User: The residue that catches my eye on this target is a proline in a loop, just after a phenylalanine, a leucine and a glycine. The target is a DUF4625 domain-containing protein from Flavobacteriaceae, and the binder is a nanobody. How should a binder treat that loop and the strands around it? Here are the two chains I'm starting from.
Target sequence: MKKTIFLSALVAIGMTFTNCSSDDDGNADTIAPTISIQSPDLNQTYSTDQGNFLGPEIAILTAQGVDNVKMETMTLTVLNSDGTVVFEETRSNNDPDNETILTISDGFETTNAGTYNVIFTATDGSGNTETSNPRTFTYED
Starting nanobody: EVQLVESGGGLVQTGDSLRLSCAASGSTGIFYKMAWFRQAPGKQRELVARVDLFNRTSYADFAKVRFTISRDTAKQTVYLQMSSLRPEDTAVYYCAVSIRRDSYWGQGTQVTVSS

Co-folded model of the target and the binder:
């Protein structure tokens, strides 16, 4: 594909394709996955220090992606209040028995108090993607 | 309620190895962190190593080369493999575990390293 990548202006053309076509296969998946964020809860707070030298509280970050045909990957990305990526993980779908569902779960921790956002990105086997709204959480103390 | 039982301590010579074990019982959930601390006579308790539920580890500087922390989730057990022991490693070693913000401590096991 590659039909003509005109930089900014052409992004507006992003078009109508698929085009050419023909209906050559009717089976092409053009529907992006959906994402359900399971944790953290919106505005969940965490401690930068659990006390007793055990370090920060772990924020468990979990979301499920569901696609009508096949999930390929899920990525989670954590941004600090400046918008800097401070943590990122990707999981690929390796389960042939659950082709349409992929869950990513991982833990984030930091000693830096502040506001953080986690964003989840789901990609299906045809390259369609969906990105979640940011889910905000905080570390305090 | 959570109970922790440490074992594996004892008297050894400089250069020996020891493996400490800490078995946790009484929890229906997964521990978010498991850790070893030590306290030598006249000193404050200090972290030796910890491991989280994603198997990520953190070590004190003195332990990075000579000690290895690991966990067996099925047995709810955390281990500390100590190698190349030195007299300055003599201390009471404590196991600690946490669930979110709650933490629990063992009663400690003595490690004594003679010169």
């Amino acid at each position: 594909m590659k039909k003509t990548i005109f930089l900014s202006a052409l992004v507006a053309i992003g078009m109508t394709f698929t085009n050419c076509s023909s209906d050559d296969d009717g089976n092409a998946d053009t529907i992006a996955p959906t994402i359900s964020i399971q944790s953290p809860d919106l505005n969940q707070t965490y401690s930068t220090d659990q006390g007793n030298f055990l370090g920060p509280e772990i924020a468990i970050l979990t979301a499920q992606g569901v696609d009508n045909v096949k999930m390929e990957t899920m990525t989670l990305t954590v941004l600090n209040s400046d918008g800097t990526v401070v943590f990122e993980e990707t999981r690929s779908n390796n389960d042939p028995d659950n082709e349409t569902i992929l869950t990513i779960s991982d833990g984030f921790e930091t000693t830096n108090a502040g506001t953080y956002n986690v964003i989840f990105t789901a990609t299906d086997g045809s390259g369609n993607t969906e990105t979640s709204n940011p889910r905000t959480f905080t570390y305090e103390d | 309620e959570v109970q922790l039982v440490e074992s594996g301590g004892g008297l050894v010579q400089t250069g020996d190895s020891l493996r400490l074990s800490c078995a946790a019982s009484g929890s229906t959930g997964i521990f978010y962190k498991m850790a070893w601390f030590r306290q030598a006579p006249g000193k404050q308790r200090e972290l030796v190593a910890r491991v989280d539920l994603f198997n990520r580890t953190s070590y004190a500087d003195f332990a990075k080369v000579r000690f290895t922390i690991s966990r067996d989730t099925a047995k709810q057990t955390v281990y500390l493999q100590m190698s190349s022991l030195r007299p300055e490693d003599t201390a009471v070693y404590y196991c600690a575990v946490s669930i979110r913000r709650d933490s629990y401590w063992g009663q400690g096991t003595q490690v004594t390293v003679s010169s």

Expert: Number each chain straight through from its first residue, not by an antibody scheme. The loop is then target Phe53 to Pro56, with Gln50 to Asn52 before it and Glu57 and Ile58 after it. Nearby strands add Ile60, Ser105, Asp106 and Gly107, and Glu109 lies in another loop. Every structure and outcome we discuss is a model's prediction, not a laboratory measurement, so whether any of these nanobodies really binds is unknown.

User: Let me start with K33R + R50Y. In the working design, Lys33 in CDR1 pairs its charge with target Glu109, hydrogen-bonds to Gln50 and to the backbone of Leu54 and Pro56, and rests against Ile58. Arg50 in CDR2 lies against Leu54. Is this mutant an upgrade?

Expert: No, it's predicted to be more of a sidegrade, so the working design stays as it is. Arg33 keeps the Glu109 pairing and both backbone bonds, and adds contact with Leu54, but loses Gln50. Tyr50 makes no lasting contact. Preserving the positive charge at 33 probably helps the mutant hold level.

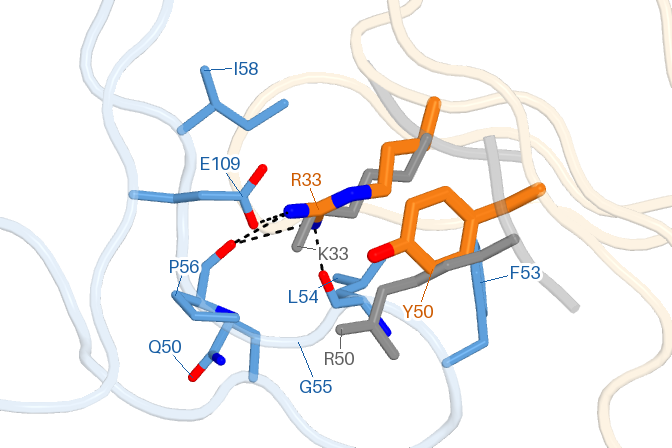
Close-up of K33R + R50Y beside target residues Gln50, Leu54, Pro56, Ile58 and Glu109, with the old side chains gray, the new ones orange and the target's blue. Throughout, dashed lines are the polar contacts of just the one model drawn; the text follows the consensus of the predictions, so the two can differ.

User: Next, F54P + R101L. Phe54 in CDR2 sits against target Ser105, Asp106 and Gly107, while Arg101 in CDR3 forms a salt bridge with Glu57. With both replacements, is binding to the target tightened or loosened?

Expert: Loosened, by the look of the prediction, and by a wide margin. The model can't settle on where this mutant docks, so there are no new contacts to trust. Proline has no aromatic ring and leucine has no charge to offer Glu57; either loss could plausibly hurt, and the pair doesn't separate them.

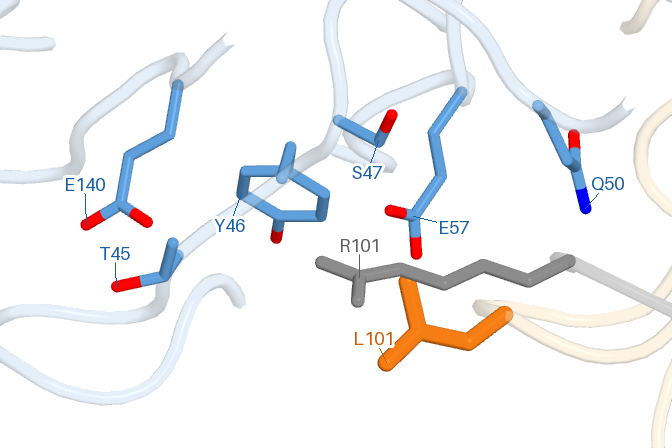
Close-up of the R101L replacement near target residues Thr45, Tyr46, Glu57 and Glu140.

User: What about F54L + R101L, on the same working design? Phe54 and Arg101 have the same contacts as before, but position 54 now gets a larger greasy side chain than proline. Can I order it without worrying about losing binding?

Expert: No, binding is predicted to drop, again heavily. The docking is just as uncertain, so the contacts can't explain the result. Leucine is greasy but not aromatic, which may not be enough at 54. Still, R101L is in both mutants, so it could be responsible for much of the damage.

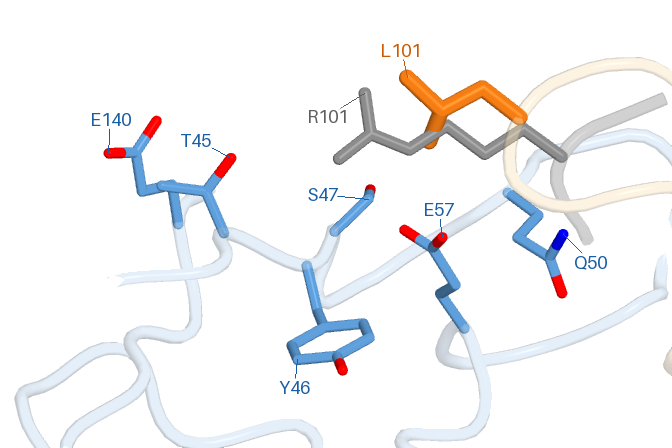
Close-up of R101L, with target residues Thr45, Tyr46, Ser47 and Glu57 drawn.

User: Then K33Y + R56K. Lys33 still has its Glu109 salt bridge and its bonds around the loop. Arg56 in CDR2 pairs with Asp106 and hydrogen-bonds to the backbone of Gly107. Is this mutant likely to strengthen binding?

Expert: No, the prediction is that it weakens it. Tyr33 rests against Gln50 and Ile58 and hydrogen-bonds to Glu109 and the backbone of Pro56, but the salt bridge is gone. Lys56 keeps Asp106 and loses Gly107. Elsewhere, Arg50 picks up Glu109, while Arg100 lets go of Glu57. An uncharged ring is probably a poorer partner for an acid than lysine, though the two replacements aren't separated here.

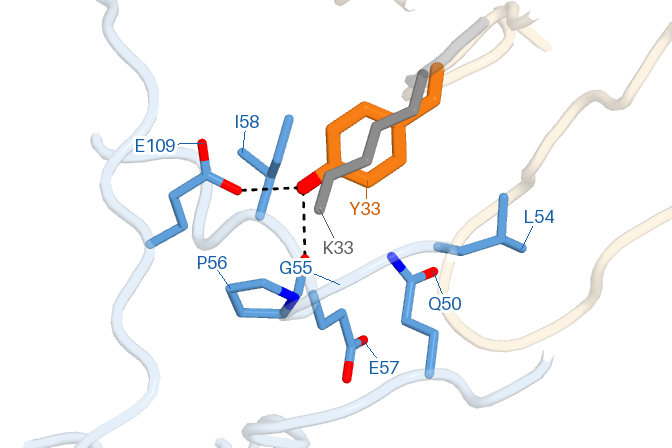
Close-up of K33Y near target residues Gln50, Leu54, Pro56, Ile58 and Glu109.

User: Now K33R + I99L. Lys33 has the contacts we've covered, and Ile99 in CDR3 has no lasting contact with the target. Is this an upgrade over the working design for binding?

Expert: Yes, it's a predicted upgrade, and both replacements are carried forward. Arg33 keeps Glu109 and the backbone bonds to Leu54 and Pro56, and now lies against Leu54, Gly55 and Ile58. Leu99 still has no lasting contact, though neighboring Arg100 gains contact with Glu57. Arginine's larger side chain may cover more of the loop, but the contacts don't show which replacement matters.

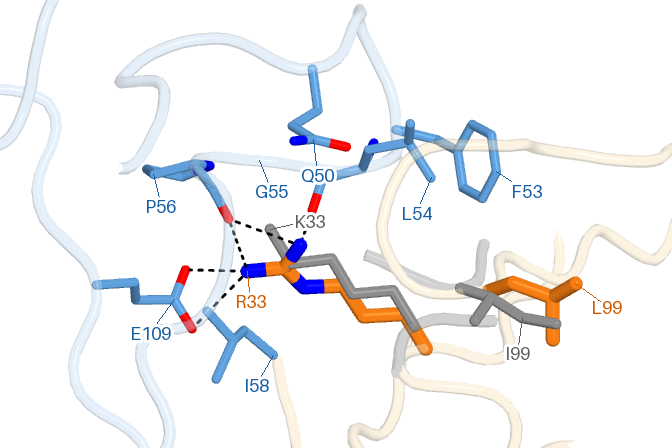
Close-up of K33R + I99L with target residues Leu54, Gly55, Pro56, Ile58 and Glu109.

User: From that new working design, consider F54I + R100N. Phe54 now reaches target Ile60 as well as Ser105, Asp106 and Gly107. Arg100 in CDR3 lies against Glu57 and pairs with its charge. Is the mutant an upgrade?

Expert: No, it's a predicted downgrade, and a large one. The model again fails to dock it with any certainty, so neither new side chain has contacts worth reading. Isoleucine lacks phenylalanine's ring and asparagine lacks arginine's charge. Either could contribute, and this mutant can't say which.

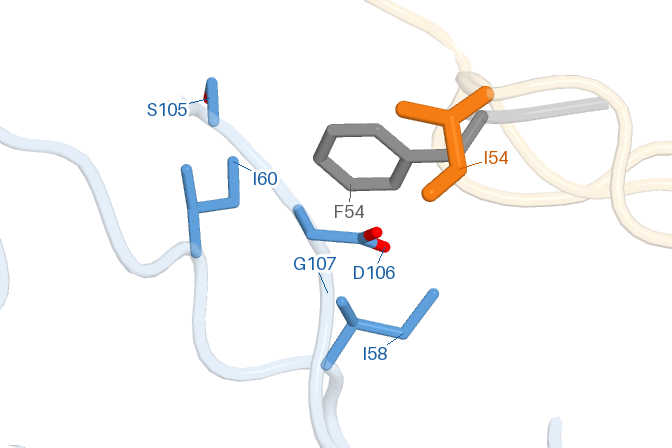
Close-up of F54I, laid onto the earlier design's pose, with target residues Ile58, Ile60, Ser105, Asp106 and Gly107.

User: Try R33Y + R56K. Arg33 pairs with Glu109, bonds to the backbone of Leu54 and Pro56, and covers Leu54, Gly55 and Ile58. Arg56 forms salt bridges with Asp106 and Glu109 and also engages Gly107. Is binding tightened or loosened?

Expert: Loosened, by the look of the prediction, and badly. Tyr33 keeps only Leu54, and Lys56 keeps only its pairing with Asp106. The likeliest reason is the charge lost opposite Glu109, which fits the earlier tyrosine at this position. But R56K came along both times, so the case isn't closed.

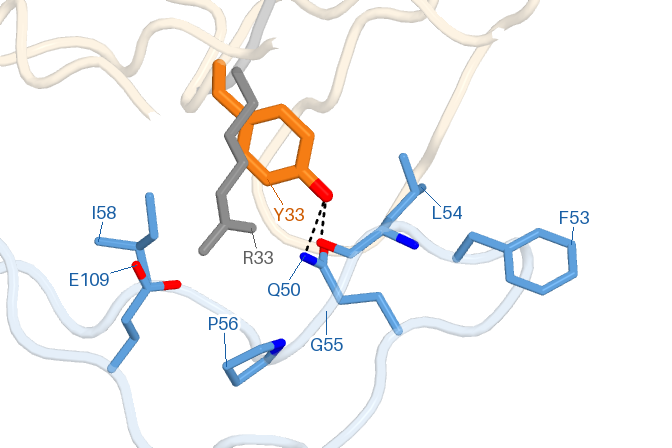
Close-up of R33Y with target residues Leu54, Gly55, Pro56, Ile58 and Glu109.

User: How about A35Y + R100N? Ala35 in CDR1 has no lasting contact, and Arg100 still has its salt bridge with Glu57. Can I order this mutant without worrying about losing binding?

Expert: Yes, binding is predicted to hold steady, though that's no gain and the working design doesn't change. Tyr35 hydrogen-bonds to the backbone of Leu54 and rests against its side chain. Asn100 only grazes Gln50. The new tyrosine contacts may offset the lost charge pair. R100N is survivable here, which puts more suspicion on F54I in the earlier mutant without proving it.

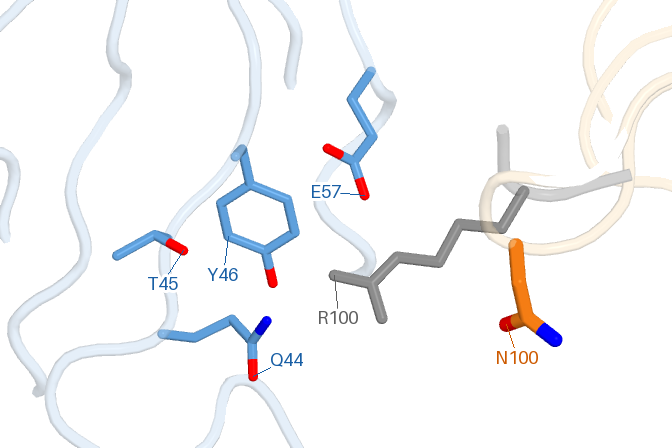
Close-up of R100N near target residues Gln44, Thr45, Tyr46 and Glu57.

User: Then R50E + R100K. Arg50 now hydrogen-bonds to the backbone of target Phe53, and Arg100 pairs with Glu57. One replacement reverses a charge and the other keeps it. Is the mutant likely to strengthen binding?

Expert: No, it's predicted to weaken it, and severely. Glu50 finds no lasting contact, and Lys100 makes only glancing ones with Gln44, Gln50 and Glu57. A negative charge at 50 is probably unwelcome on a site containing Glu57, Asp106 and Glu109. The lysine may add to the loss, since the two weren't tried apart.

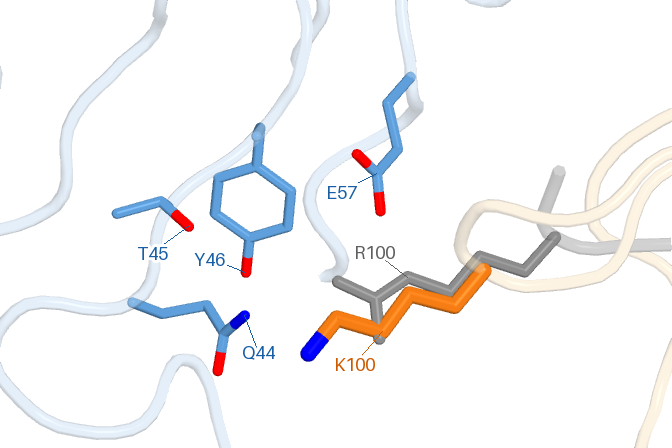
Close-up of R100K with target residues Gln44, Thr45, Tyr46 and Glu57.

User: Next is F54H + V97L. Phe54 sits against Ile60, Ser105, Asp106 and Gly107, and Val97 in CDR3 has no lasting contact. Histidine keeps an aromatic ring. Is this an upgrade over the working design for binding?

Expert: No, it's a predicted downgrade, though not among the largest. His54 touches Phe87 and Asp106 and hydrogen-bonds to Asp106 and the backbone of Gly107, but gives up Ile60. Arg56 loses both Asp106 and Gly107, and Phe31 moves in against Ile60, Ser105 and Asp106. Leu97 still touches nothing lasting. Histidine is more polar than phenylalanine, so it may suit the greasy part of this patch less well.

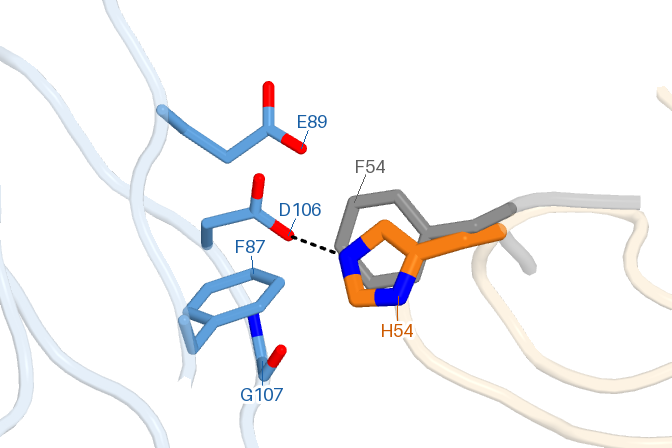
Close-up of F54H, with the old binder laid onto the new pose, near target residues Phe87, Glu89, Asp106 and Gly107.

User: Y32Q + R33K puts the original lysine back at 33. Tyr32 in CDR1 lies against target Ile58 and Ile60, and Arg33 has its Glu109 salt bridge and loop contacts. Is this mutant an upgrade?

Expert: Yes, a predicted upgrade, and both replacements join the working design. Gln32 gives up Ile60 but keeps Ile58, and hydrogen-bonds to Gln50 and to the backbone of Ile58. Lys33 keeps Glu109, Leu54, Pro56 and Ile58. Ser98 and Leu99 in CDR3 also gain hydrogen bonds to Gln50. A polar side chain at 32 probably suits Gln50 better, though R33K may share the credit.

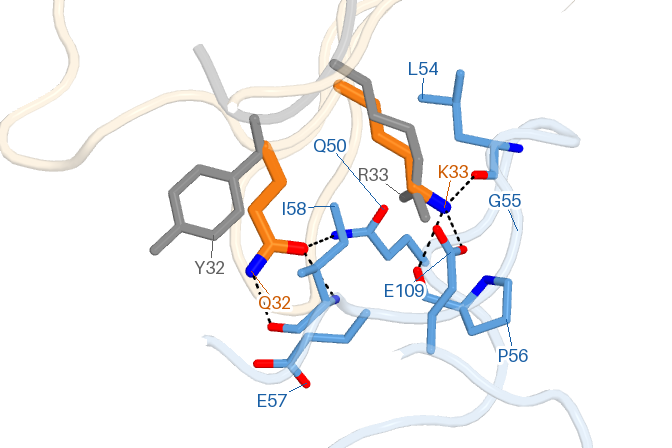
Close-up of Y32Q + R33K with target residues Gln50, Leu54, Pro56, Ile58 and Glu109.

User: On that design, L99I + Y104D. Leu99 hydrogen-bonds to Gln50 through its own backbone, and Tyr104, also in CDR3, merely brushes Asn52. Is binding tightened or loosened?

Expert: Seemingly neither, according to the prediction, so nothing is carried forward. Ile99 only skims Gln50, and Asp104 brushes Asn52 much as the tyrosine did. Leucine and isoleucine are close in size and greasiness, which may be why so little changes.

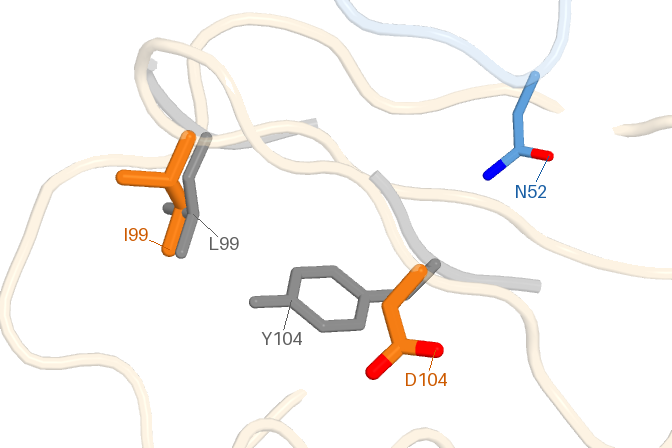
Close-up of L99I + Y104D near target residue Asn52.

User: Now S98N + S103V, both in CDR3. Ser98 hydrogen-bonds to Gln50 and rests against it. Ser103 hydrogen-bonds to Asn52 and to the backbone of Gln50 and Gly51. Can I order the mutant without worrying about losing binding?

Expert: No, binding is predicted to drop a long way. Asn98 keeps its bond to Gln50 and shifts against Leu54. Val103 touches Asn52 and Leu54 but has lost every hydrogen bond, and Gln32 loses its bond to Gln50 too. Valine's side chain can't hydrogen-bond, a likely handicap on this polar stretch, though S98N may contribute.

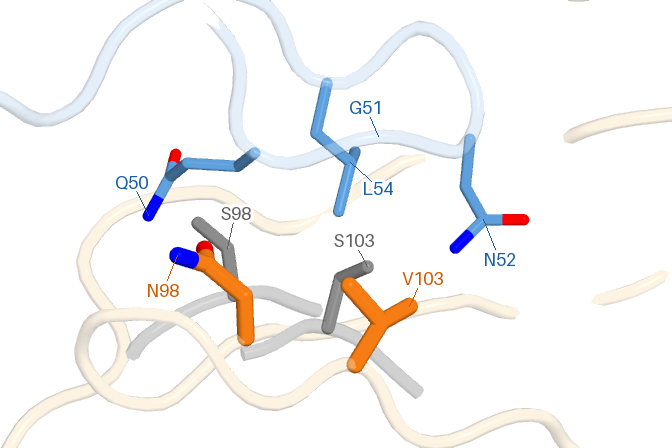
Close-up of S98N + S103V with target residues Gln50, Gly51, Asn52 and Leu54.

User: What about K33Y + F54L? Lys33 holds Glu109 and the backbone of Leu54 and Pro56, while Phe54 covers Ile60, Ser105, Asp106 and Gly107. Is this mutant likely to strengthen binding?

Expert: No, the prediction is a much weaker binder. Tyr33 spreads over Leu54, Gly55, Pro56 and Ile58 but has no charge for Glu109. Leu54 of the binder reaches only Ile60. Smaller and without a ring, it probably covers too little of the strand patch. Both losses look costly, and they can't be weighed separately.

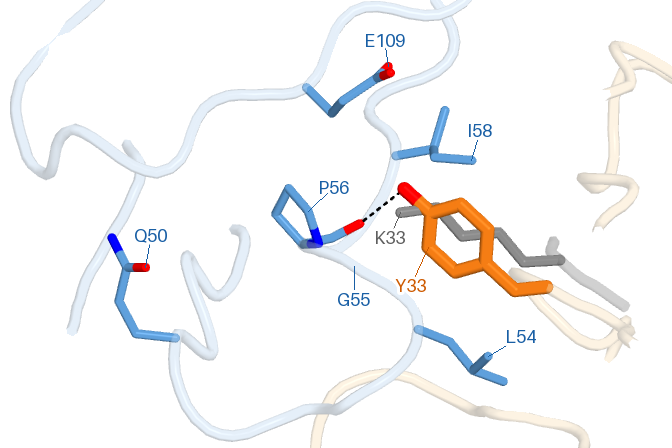
Close-up of K33Y with target residues Leu54, Gly55, Pro56, Ile58 and Glu109.

User: Take R56K + R100P. Arg56 pairs with Asp106 and engages Gly107. Arg100 pairs with Glu57, hydrogen-bonds to the backbone of Thr45, and bonds to Gln50 through its own backbone. Is this an upgrade over the working design for binding?

Expert: No, it's a predicted sideways move, and the working design stands. Lys56 keeps the Asp106 salt bridge and the bond to Gly107's backbone. Pro100 keeps its backbone bond to Gln50 and its contact with Glu57, but not the charge pair. Keeping a positive charge at 56 probably helps the mutant hold level.

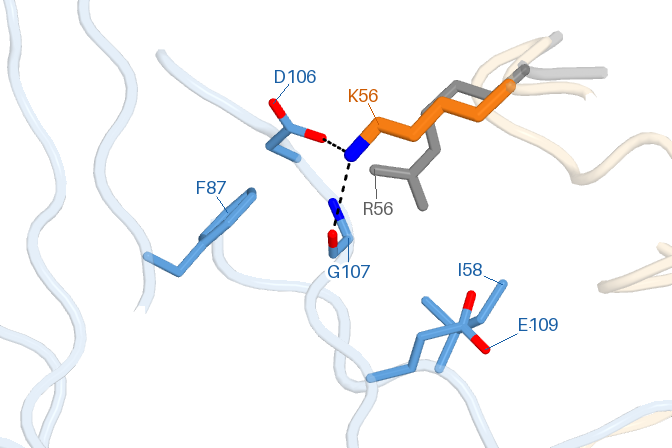
Close-up of R56K near target residues Phe87, Asp106, Gly107 and Glu109.

User: Then Q32I + D102I. Gln32 hydrogen-bonds to Gln50 and to the backbone of Ile58, and also lies against Ile58. Asp102 in CDR3 has only a fleeting contact with Gln50. Is this mutant an upgrade?

Expert: No, it's a steep downgrade by prediction. Ile32 still rests against Ile58 but makes neither hydrogen bond, and Ile102 finds no lasting contact. Ser98 also loses its contact against Gln50, though its hydrogen bond remains. A purely greasy side chain probably can't satisfy the polar neighbors of 32, but D102I might matter too.

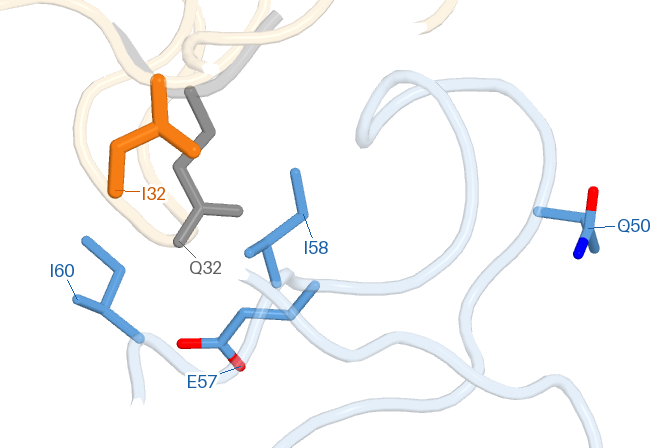
Close-up of Q32I with target residues Gln50, Glu57, Ile58 and Ile60.

User: And R56T + A96L? Arg56 has its Asp106 salt bridge and Gly107 contacts, and Ala96 in CDR3 just brushes Leu54. Is binding tightened or loosened?

Expert: Loosened, by the look of the prediction, and by a lot. Thr56 does no more than brush target Lys3, while Leu96 gains a firm contact with Leu54. Threonine is shorter and uncharged, so the lost pairing with Asp106 is a likely reason. A96L may also have disturbed the fit, as Gln32 loses its bond to Gln50.

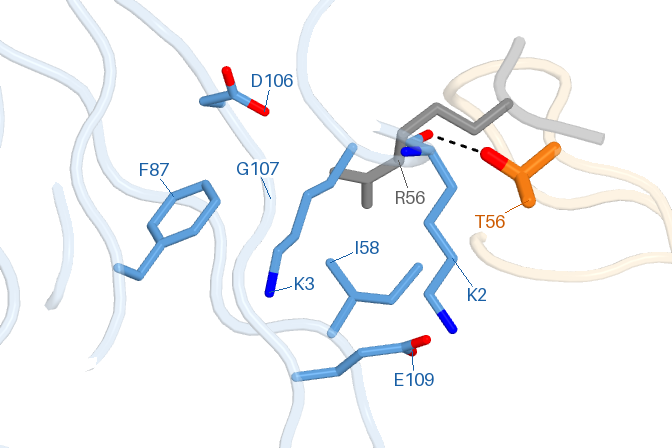
Close-up of R56T near target residues Lys3, Asp106, Gly107 and Glu109.

User: So where does the working design end up?

Expert: It's the design that came out of Y32Q + R33K, and it is the best overall, with a large predicted improvement over the start. Lysine is back at 33, so only Y32Q and I99L separate the two sequences. Arg101 now reaches Thr45, Tyr46 and Ser47 and pairs with both Glu57 and Glu140.
Final nanobody: EVQLVESGGGLVQTGDSLRLSCAASGSTGIFQKMAWFRQAPGKQRELVARVDLFNRTSYADFAKVRFTISRDTAKQTVYLQMSSLRPEDTAVYYCAVSLRRDSYWGQGTQVTVSS

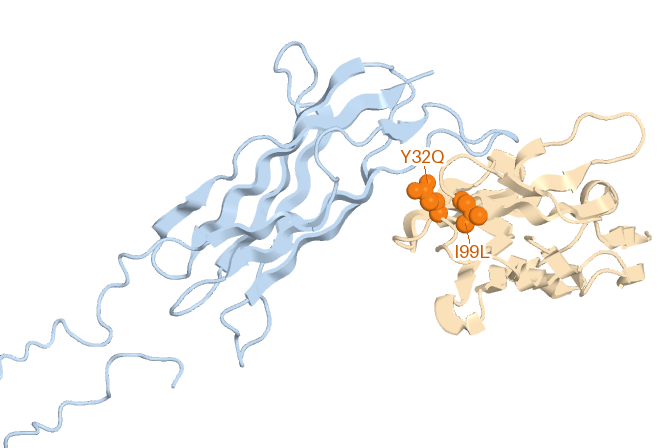
The whole final complex, with the target pale blue, the binder pale orange, and the side chains that differ from the start shown as orange spheres.

User: What does this target want from a binder, then?

Expert: The predictions favor positive charge facing its acids. At 33, lysine or arginine can serve Glu109, while tyrosine sits in a losing mutant all three times. At 56, arginine does well beside Asp106 and lysine can stand in, but threonine is best avoided. At 50, avoid glutamate; tyrosine is tolerated in one pairing.

They also favor phenylalanine at 54, against Ile60 and the strand from Ser105 to Gly107. Proline, leucine, isoleucine and histidine all appear in weaker mutants, though never alone. Around Gln50 and Asn52, small or polar side chains fit: glutamine at 32, serine at 98 and 103. Isoleucine at 32 and valine at 103 are poor bets.

Some positions look more forgiving. Arg100 gives way to asparagine or proline in mutants that hold level, and 99 accepts leucine or isoleucine. Arg101 is worth keeping for its acidic partners, but leucine there was only tried alongside changes at 54, so its own cost remains unsettled.